Engineer: The target is a tetratricopeptide repeat protein from Porphyromonas levii, possibly a single domain: YPAESKEFKEVFDIAARLYPNEPVAIINASAADIEGGNYQAAIDRLSKLSNNSAALNNMGVAYAKLGDTARAIDCFNKAIELGSSEAMANLKELSE

The starting binder is a nanobody: EVQLVESGGGLVQAGGSLRLSCVASGIDVRSSILAWYRQPPGNERDWVATIIGKLAVEADSVKGRFTVSRDNAKNTLYLQMNSLEPEDTATYYCWDIENLIWGQGTLVTVSS

This is the structural model for those sequences.
Amino acid sequence: YPAESKEFKEVFDIAARLYPNEPVAIINASAADIEGGNYQAAIDRLSKLSNNSAALNNMGVAYAKLGDTARAIDCFNKAIELGSSEAMANLKELSE
Amino acid sequence: EVQLVESGGGLVQAGGSLRLSCVASGIDVRSSILAWYRQPPGNERDWVATIIGKLAVEADSVKGRFTVSRDNAKNTLYLQMNSLEPEDTATYYCWDIENLIWGQGTLVTVSS
């Protein structure tokens, strides 16, 4: 995953351009944005999706990295309500 | 069995204050992740505040006016609401995030 970050980002950027409305492509490209430190770009990309637990989780991570704890919590809470165990772990990490 | 019971709602004039309570059973509020939500009439539930361990965070829309807290001895979550405005009119719910359990809600009506 980190060892493949450049090629990883390029593949998901291409897939997002070819299939811009596919949720998996958007979510995967947002993960590459977060890995590269482009947190606002990840948020902008993920805002195209609604009621998607993985998208909400990634949006929460991006907000947390930007220092916006309130928006991160809101995102994680919504993801948890949709069944995201990853968002639960991320929410708990904020209290560390 | 986890149960959450909200109370303390009522009619209040704009600029006034209320303290909401959420009494928990079947969980220990000390170690729980608990939140307040509100549902304005005809709208979806909006997040208000969350408490996790030592971390207490309120939504930007209520920051500085509302404060979430807990009393471990009474196993109770609180929401102190100050400087109330008509836009704060809603049914307020507490939520046990880990068990996905909601309370029945308490109605707050803020009149001008």

How does it sit?

Analyst: Every structure and binding outcome here is a prediction from modelling, not a measurement. Numbering runs sequentially along each chain, without an antibody scheme. The nanobody lies against a mostly helical surface. Its framework Trp47 covers target Ala70, Ile73 and Asp74, while its Tyr37 and Thr50 hydrogen-bond to target Asn77. CDR2 spans target residues from Thr69 to Ser95, CDR1 touches Lys92, and CDR3 runs from Asn77 to Lys92.

Engineer: Taking that as the baseline, and with every substitution on the nanobody, does Ile52→Gln in CDR2 improve binding?

Analyst: No, predicted binding declines. Isoleucine packs against target Leu91 and Ser95. Glutamine hydrogen-bonds to Ser95 and the Leu91 backbone but loses the Leu91 packing, which the new bonds apparently don't repay here.

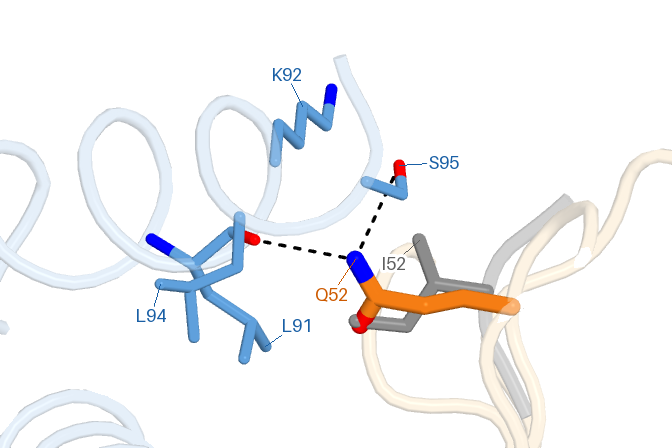
Ile52→Gln near target Leu91 and Ser95, with the old side chain gray, the new one orange and target residues blue. These views use one predicted model apiece and draw its polar contacts as dashes; the description keeps to bonds found in a majority of the models.

Engineer: Is Glu98→Gln in CDR3 better, worse or the same?

Analyst: Worse, as modelled. Glutamate rests against target Met88 and Lys92 and forms a salt bridge with the lysine. Glutamine, similar in size but neutral, keeps only Met88, suggesting the charge matters.

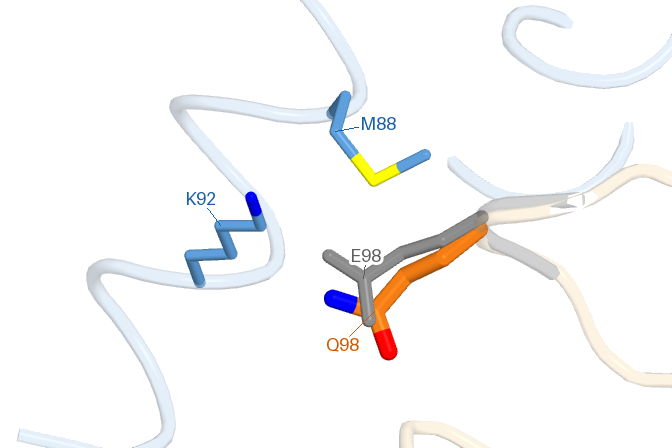
Glu98→Gln beside target Met88 and Lys92.

Engineer: Does Ile33→Met in CDR1 weaken the interaction?

Analyst: No, the predicted interaction tightens. Isoleucine reaches only target Lys92, whereas the longer, flexible methionine also meets Leu91, plausibly burying more hydrophobic surface. Binder Trp95 gains target Ile80, though binder Glu98 leaves Met88. This becomes the baseline.

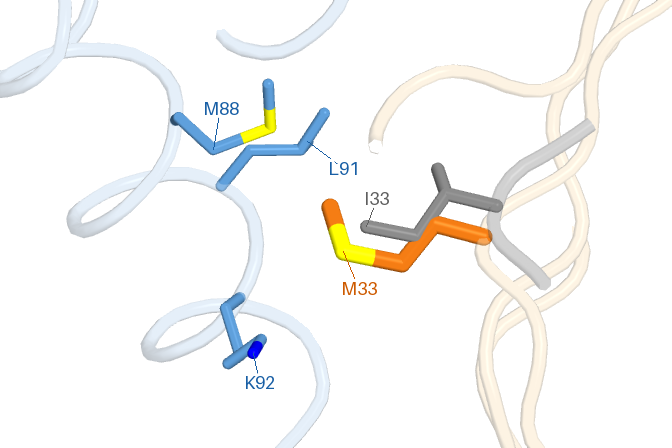
Ile33→Met beside target Met88, Leu91 and Lys92.

Engineer: Does Met33→Glu improve on it?

Analyst: No, predicted binding falls sharply. The side chain trades target Leu91 and Lys92 for Met88 and forms no salt bridge. A charge probably suits this greasy spot poorly.

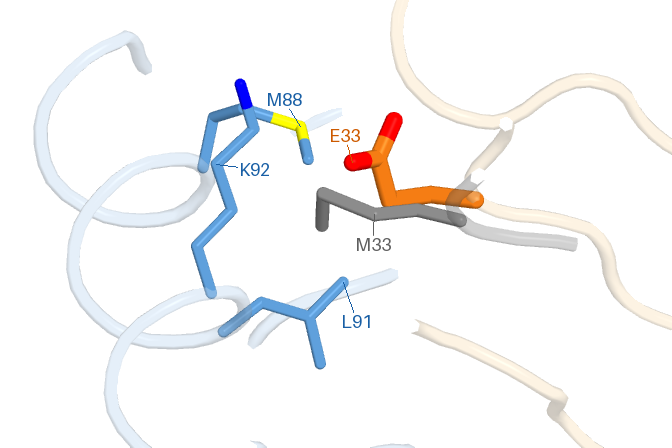
Met33→Glu beside target Met88, Leu91 and Lys92.

Engineer: How does Leu55→Thr in CDR2 compare with the baseline?

Analyst: It is predicted to be worse. Leucine lies against target Ser95, while threonine only grazes Leu94, perhaps lacking the reach to pack well.

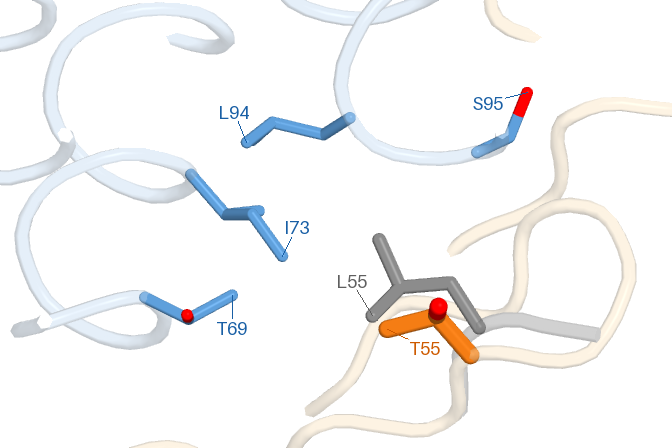
Leu55→Thr near target Leu94 and Ser95.

Engineer: Do Thr50→Arg in CDR2 and Leu100→Val in CDR3 together weaken the interaction?

Analyst: Yes, greatly, in the prediction. In the baseline, Thr50 sits against target Ile73 and Leu100 brushes Ile80. The mutant has no reliable docked arrangement to inspect. A bulky, charged arginine might crowd the interface, but neither substitution can be blamed alone.

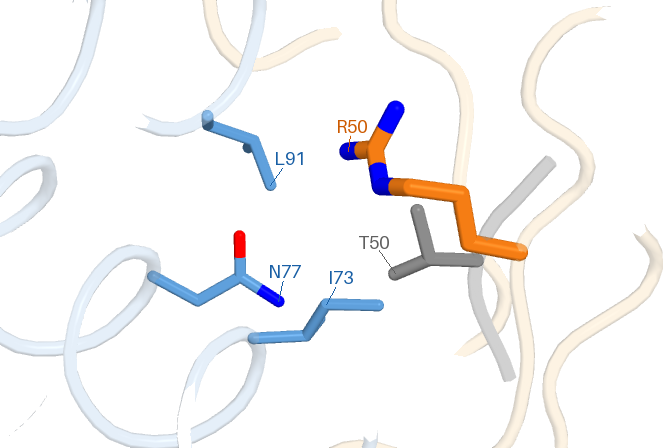
Thr50→Arg near target Ile73, Asn77 and Leu91, with the mutant laid onto the baseline's pose.

Engineer: Does Leu55→Val with Ile97→Thr in CDR3 improve binding?

Analyst: No, computed binding drops steeply. Valine still meets target Ser95, but where isoleucine covers target Ile80, Met88 and Leu91, threonine keeps only Ile80. Uncovering that hydrophobic patch may contribute, and a new hydrogen bond from binder Tyr37 to target Glu81 doesn't rescue the pair.

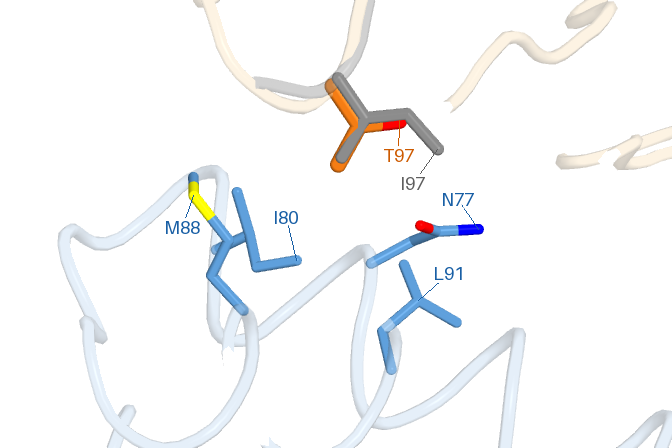
Ile97→Thr near target Ile80, Met88 and Leu91.

Engineer: Is Ile52→Leu with Leu55→Phe better, worse or the same?

Analyst: Far worse, by prediction. Position 52 still meets target Leu91 and Ser95, and position 55 still meets Ser95, so the contacts don't explain the loss.

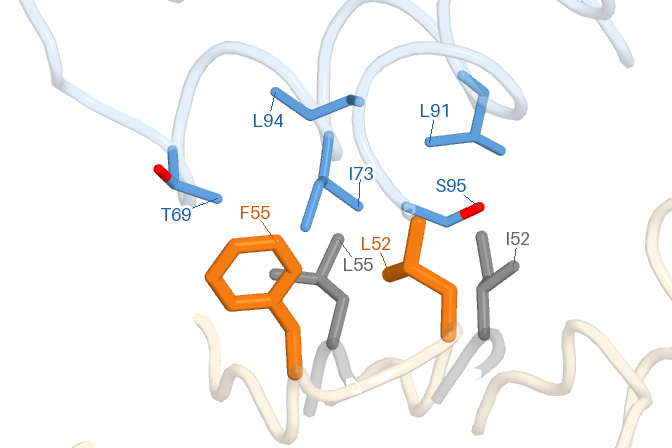
Ile52→Leu and Leu55→Phe near target Leu91, Leu94 and Ser95.

Engineer: Does Thr50→Ser with Leu55→Ile weaken the interaction?

Analyst: Yes, the modelled interaction weakens. Threonine's packing on target Ile73 and leucine's on Ser95 give way to glancing contacts: serine with Ile73 and Asn77, isoleucine with Thr69, Leu94 and Ser95. Binder Ile52 picks up Ile73, but both substituted sites seem looser.

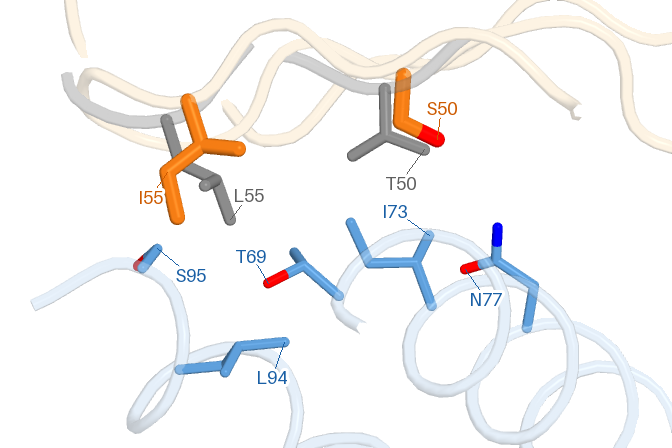
Thr50→Ser and Leu55→Ile near target Ile73, Asn77, Leu94 and Ser95.

Engineer: Does Ile52→Leu with Glu98→Arg improve binding?

Analyst: No, predicted binding declines heavily. Leucine retains target Leu91 and Ser95. Arginine gives up the Lys92 salt bridge and merely skims Met88, while binder Trp95 loses target Glu81. A positive charge near the lysine is a likely liability, although both mutants carrying Leu52 fare badly.

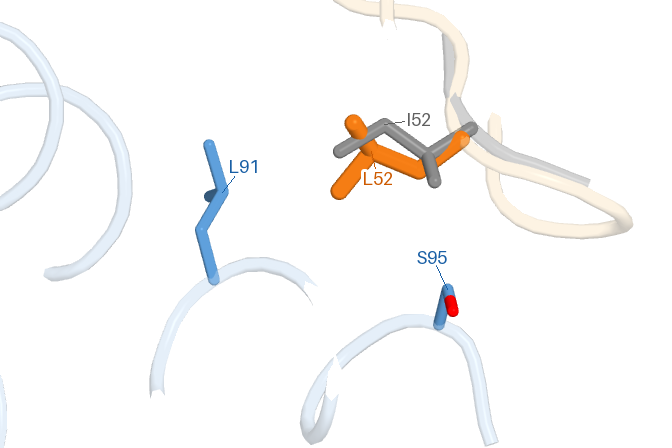
Ile52→Leu beside target Leu91 and Ser95.

Engineer: Where does Thr50→Gln with Trp95→Lys in CDR3 stand against the baseline?

Analyst: It is predicted to be better. Gln50 keeps the packing on target Ile73 and hydrogen-bonds to Asn77, a bond threonine makes at the start but not in the baseline. Lys95 exchanges tryptophan's packing on target Asn77, Ile80 and Glu81 for a salt bridge to Glu81. Neighbors shift too, with binder Ile52 gaining target Ile73, and binder Ile97 swapping Leu91 for Asn77. Either polar pairing could help, and both substitutions enter the baseline.

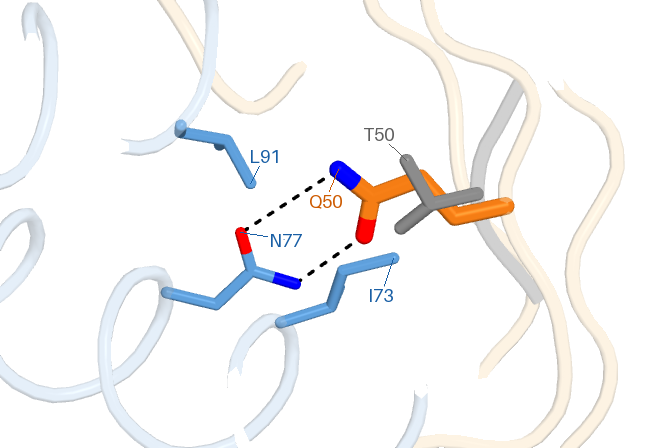
Thr50→Gln near target Ile73, Asn77 and Leu91.

Engineer: Does Gly53→Lys in CDR2 weaken the interaction?

Analyst: No, the predicted interaction is essentially unaffected. Glycine makes no lasting contact, while lysine reaches target Ser95 and forms a salt bridge with Glu96. Such a pairing at the chain's end may be too exposed to add much. Gly53 stays.

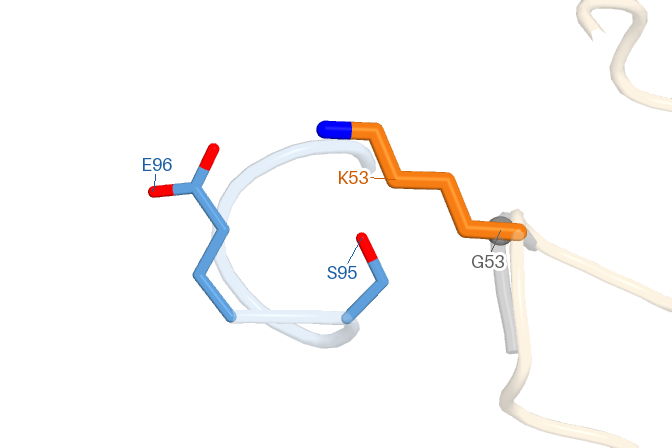
Gly53→Lys beside target Ser95 and Glu96.

Engineer: Does Lys95→Asn improve binding?

Analyst: No, computed binding declines. The short, neutral asparagine loses the salt bridge to target Glu81 and finds no steady partner. Binder Tyr37 and Ile97 also lose target Asn77, so lysine may help seat the surrounding interface.

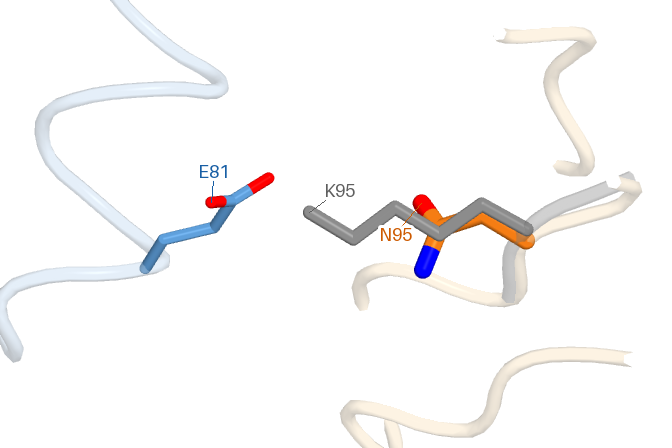
Lys95→Asn near target Glu81.

Engineer: Is Glu98→His better, worse or the same?

Analyst: Much worse, as modelled. Histidine keeps target Met88 but not the Lys92 salt bridge. Binder Met33 also loses target Leu91 and Lys92, and binder Tyr37 its bond to Asn77. That wider disruption may explain the size of the drop.

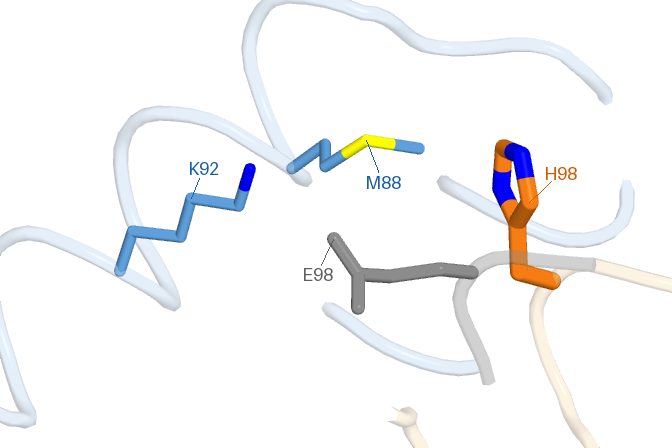
Glu98→His beside target Met88 and Lys92.

Engineer: Does Glu98→Tyr weaken the interaction?

Analyst: Yes, it is predicted to. Tyrosine lies against target Met88 and Lys92, but packing apparently cannot replace the salt bridge. Binder Met33 also loses Lys92, and binder Leu55 leaves target Leu94 and Ser95.

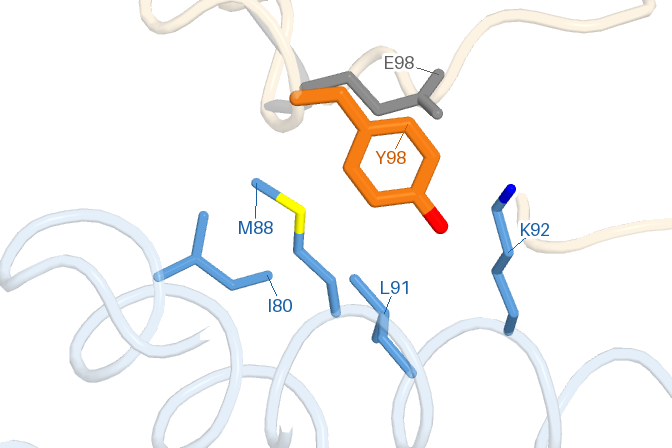
Glu98→Tyr near target Met88, Leu91 and Lys92.

Engineer: Does Lys95→Arg improve binding?

Analyst: No, predicted binding declines. Arginine preserves the salt bridge to target Glu81, though binder Leu100 loses contact with that residue. The contacts explain little, but positive charge alone seems insufficient.

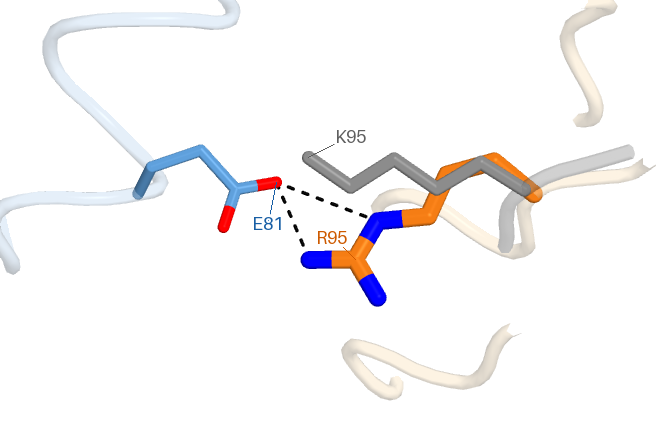
Lys95→Arg near target Glu81.

Engineer: How does Leu55→Val alone compare with the baseline?

Analyst: Worse, by prediction. Leucine packs against target Leu94 and Ser95, both of which the shorter valine only brushes. This valine may therefore also share the blame for the earlier loss alongside Ile97→Thr.

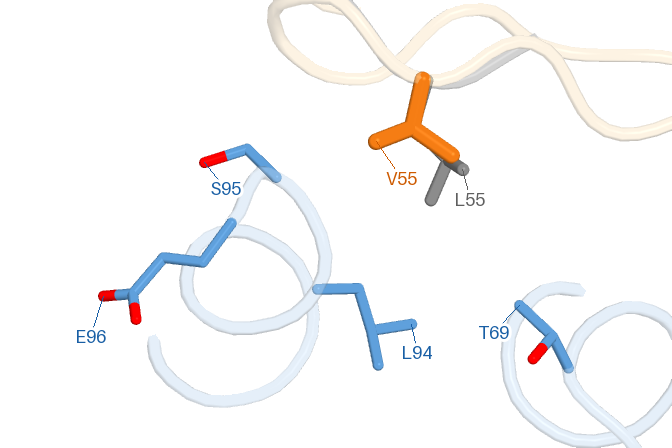
Leu55→Val near target Leu94 and Ser95.

Engineer: Does Ile52→Gln weaken the interaction on the present baseline?

Analyst: No, the predicted interaction tightens. Glutamine gives up isoleucine's contact with target Ile73 and again hydrogen-bonds to Ser95 and the Leu91 backbone, but this time it also stays packed against Leu91. Binder Glu98 adds packing on target Lys92, while binder Ile97 loses Ile80 and Leu100 loses Glu81. The intervening substitutions may let glutamine bond without sacrificing Leu91. It joins the baseline.

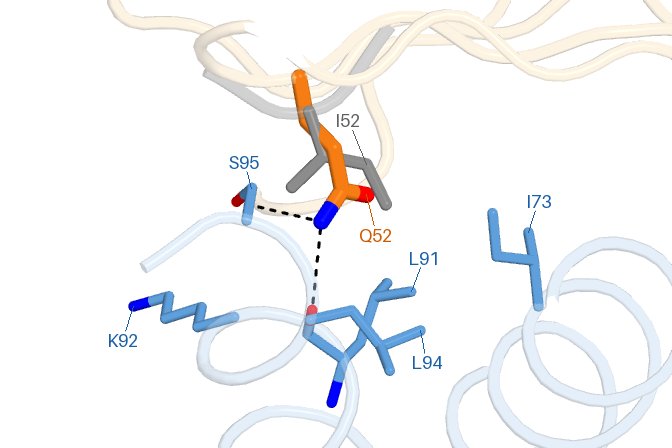
Ile52→Gln near target Ile73, Leu91 and Ser95.

Engineer: Does Val57→Phe in CDR2 improve binding?

Analyst: No, modelled binding declines. Valine fits against target Ala70 and Ile73, whereas phenylalanine meets Thr69 and Ile73. Binder Gln50, Leu55 and Glu98 each lose some packing, suggesting the larger ring nudges the interface out of place.

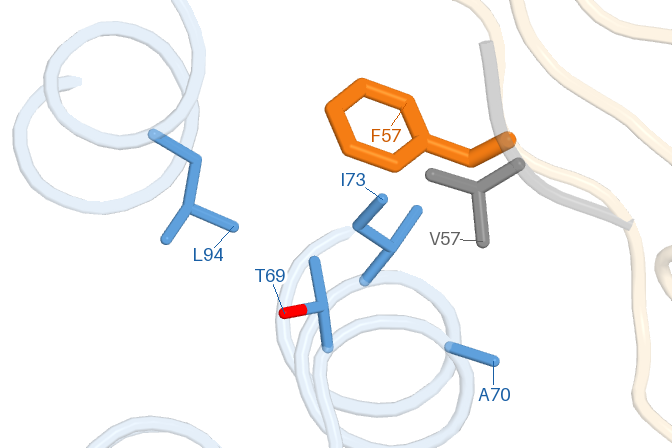
Val57→Phe near target Thr69, Ala70 and Ile73.

Engineer: Which design comes out best overall?

Analyst: The one carrying Ile33→Met, Thr50→Gln, Ile52→Gln and Trp95→Lys: EVQLVESGGGLVQAGGSLRLSCVASGIDVRSSMLAWYRQPPGNERDWVAQIQGKLAVEADSVKGRFTVSRDNAKNTLYLQMNSLEPEDTATYYCKDIENLIWGQGTLVTVSS

Its interface is confidently modelled, and it is predicted to bind far better than the start.

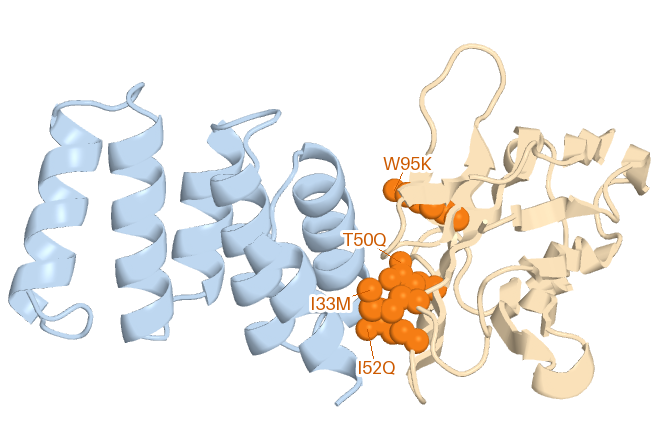
The final complex, with the target pale blue, the binder pale orange and side chains that differ from the start as orange spheres.

Engineer: What does this target want from a binder?

Analyst: The predictions favor two charge pairs, binder Glu98 with target Lys92 and binder Lys95 with target Glu81, alongside close hydrophobic packing. That packing comes from binder Met33 against target Leu91 and Lys92, Leu55 against Leu94 and Ser95, and a compact Val57 against Ala70 and Ile73. The untested Trp47 covers those last two as well. For hydrogen bonds, the best design uses binder Tyr37 and Gln50 toward target Asn77, and Gln52 toward Ser95 and the Leu91 backbone, though Gln52 helps only in the later background.

The predictions disfavor removing the charge at binder position 98, an acid at 33, shorter side chains at 55, phenylalanine at 57, and asparagine or even arginine at 95. Arg50, Thr97 and Leu52 are suspect, but appear only in paired substitutions. An extra salt bridge at the edge, from position 53, brings no clear predicted gain.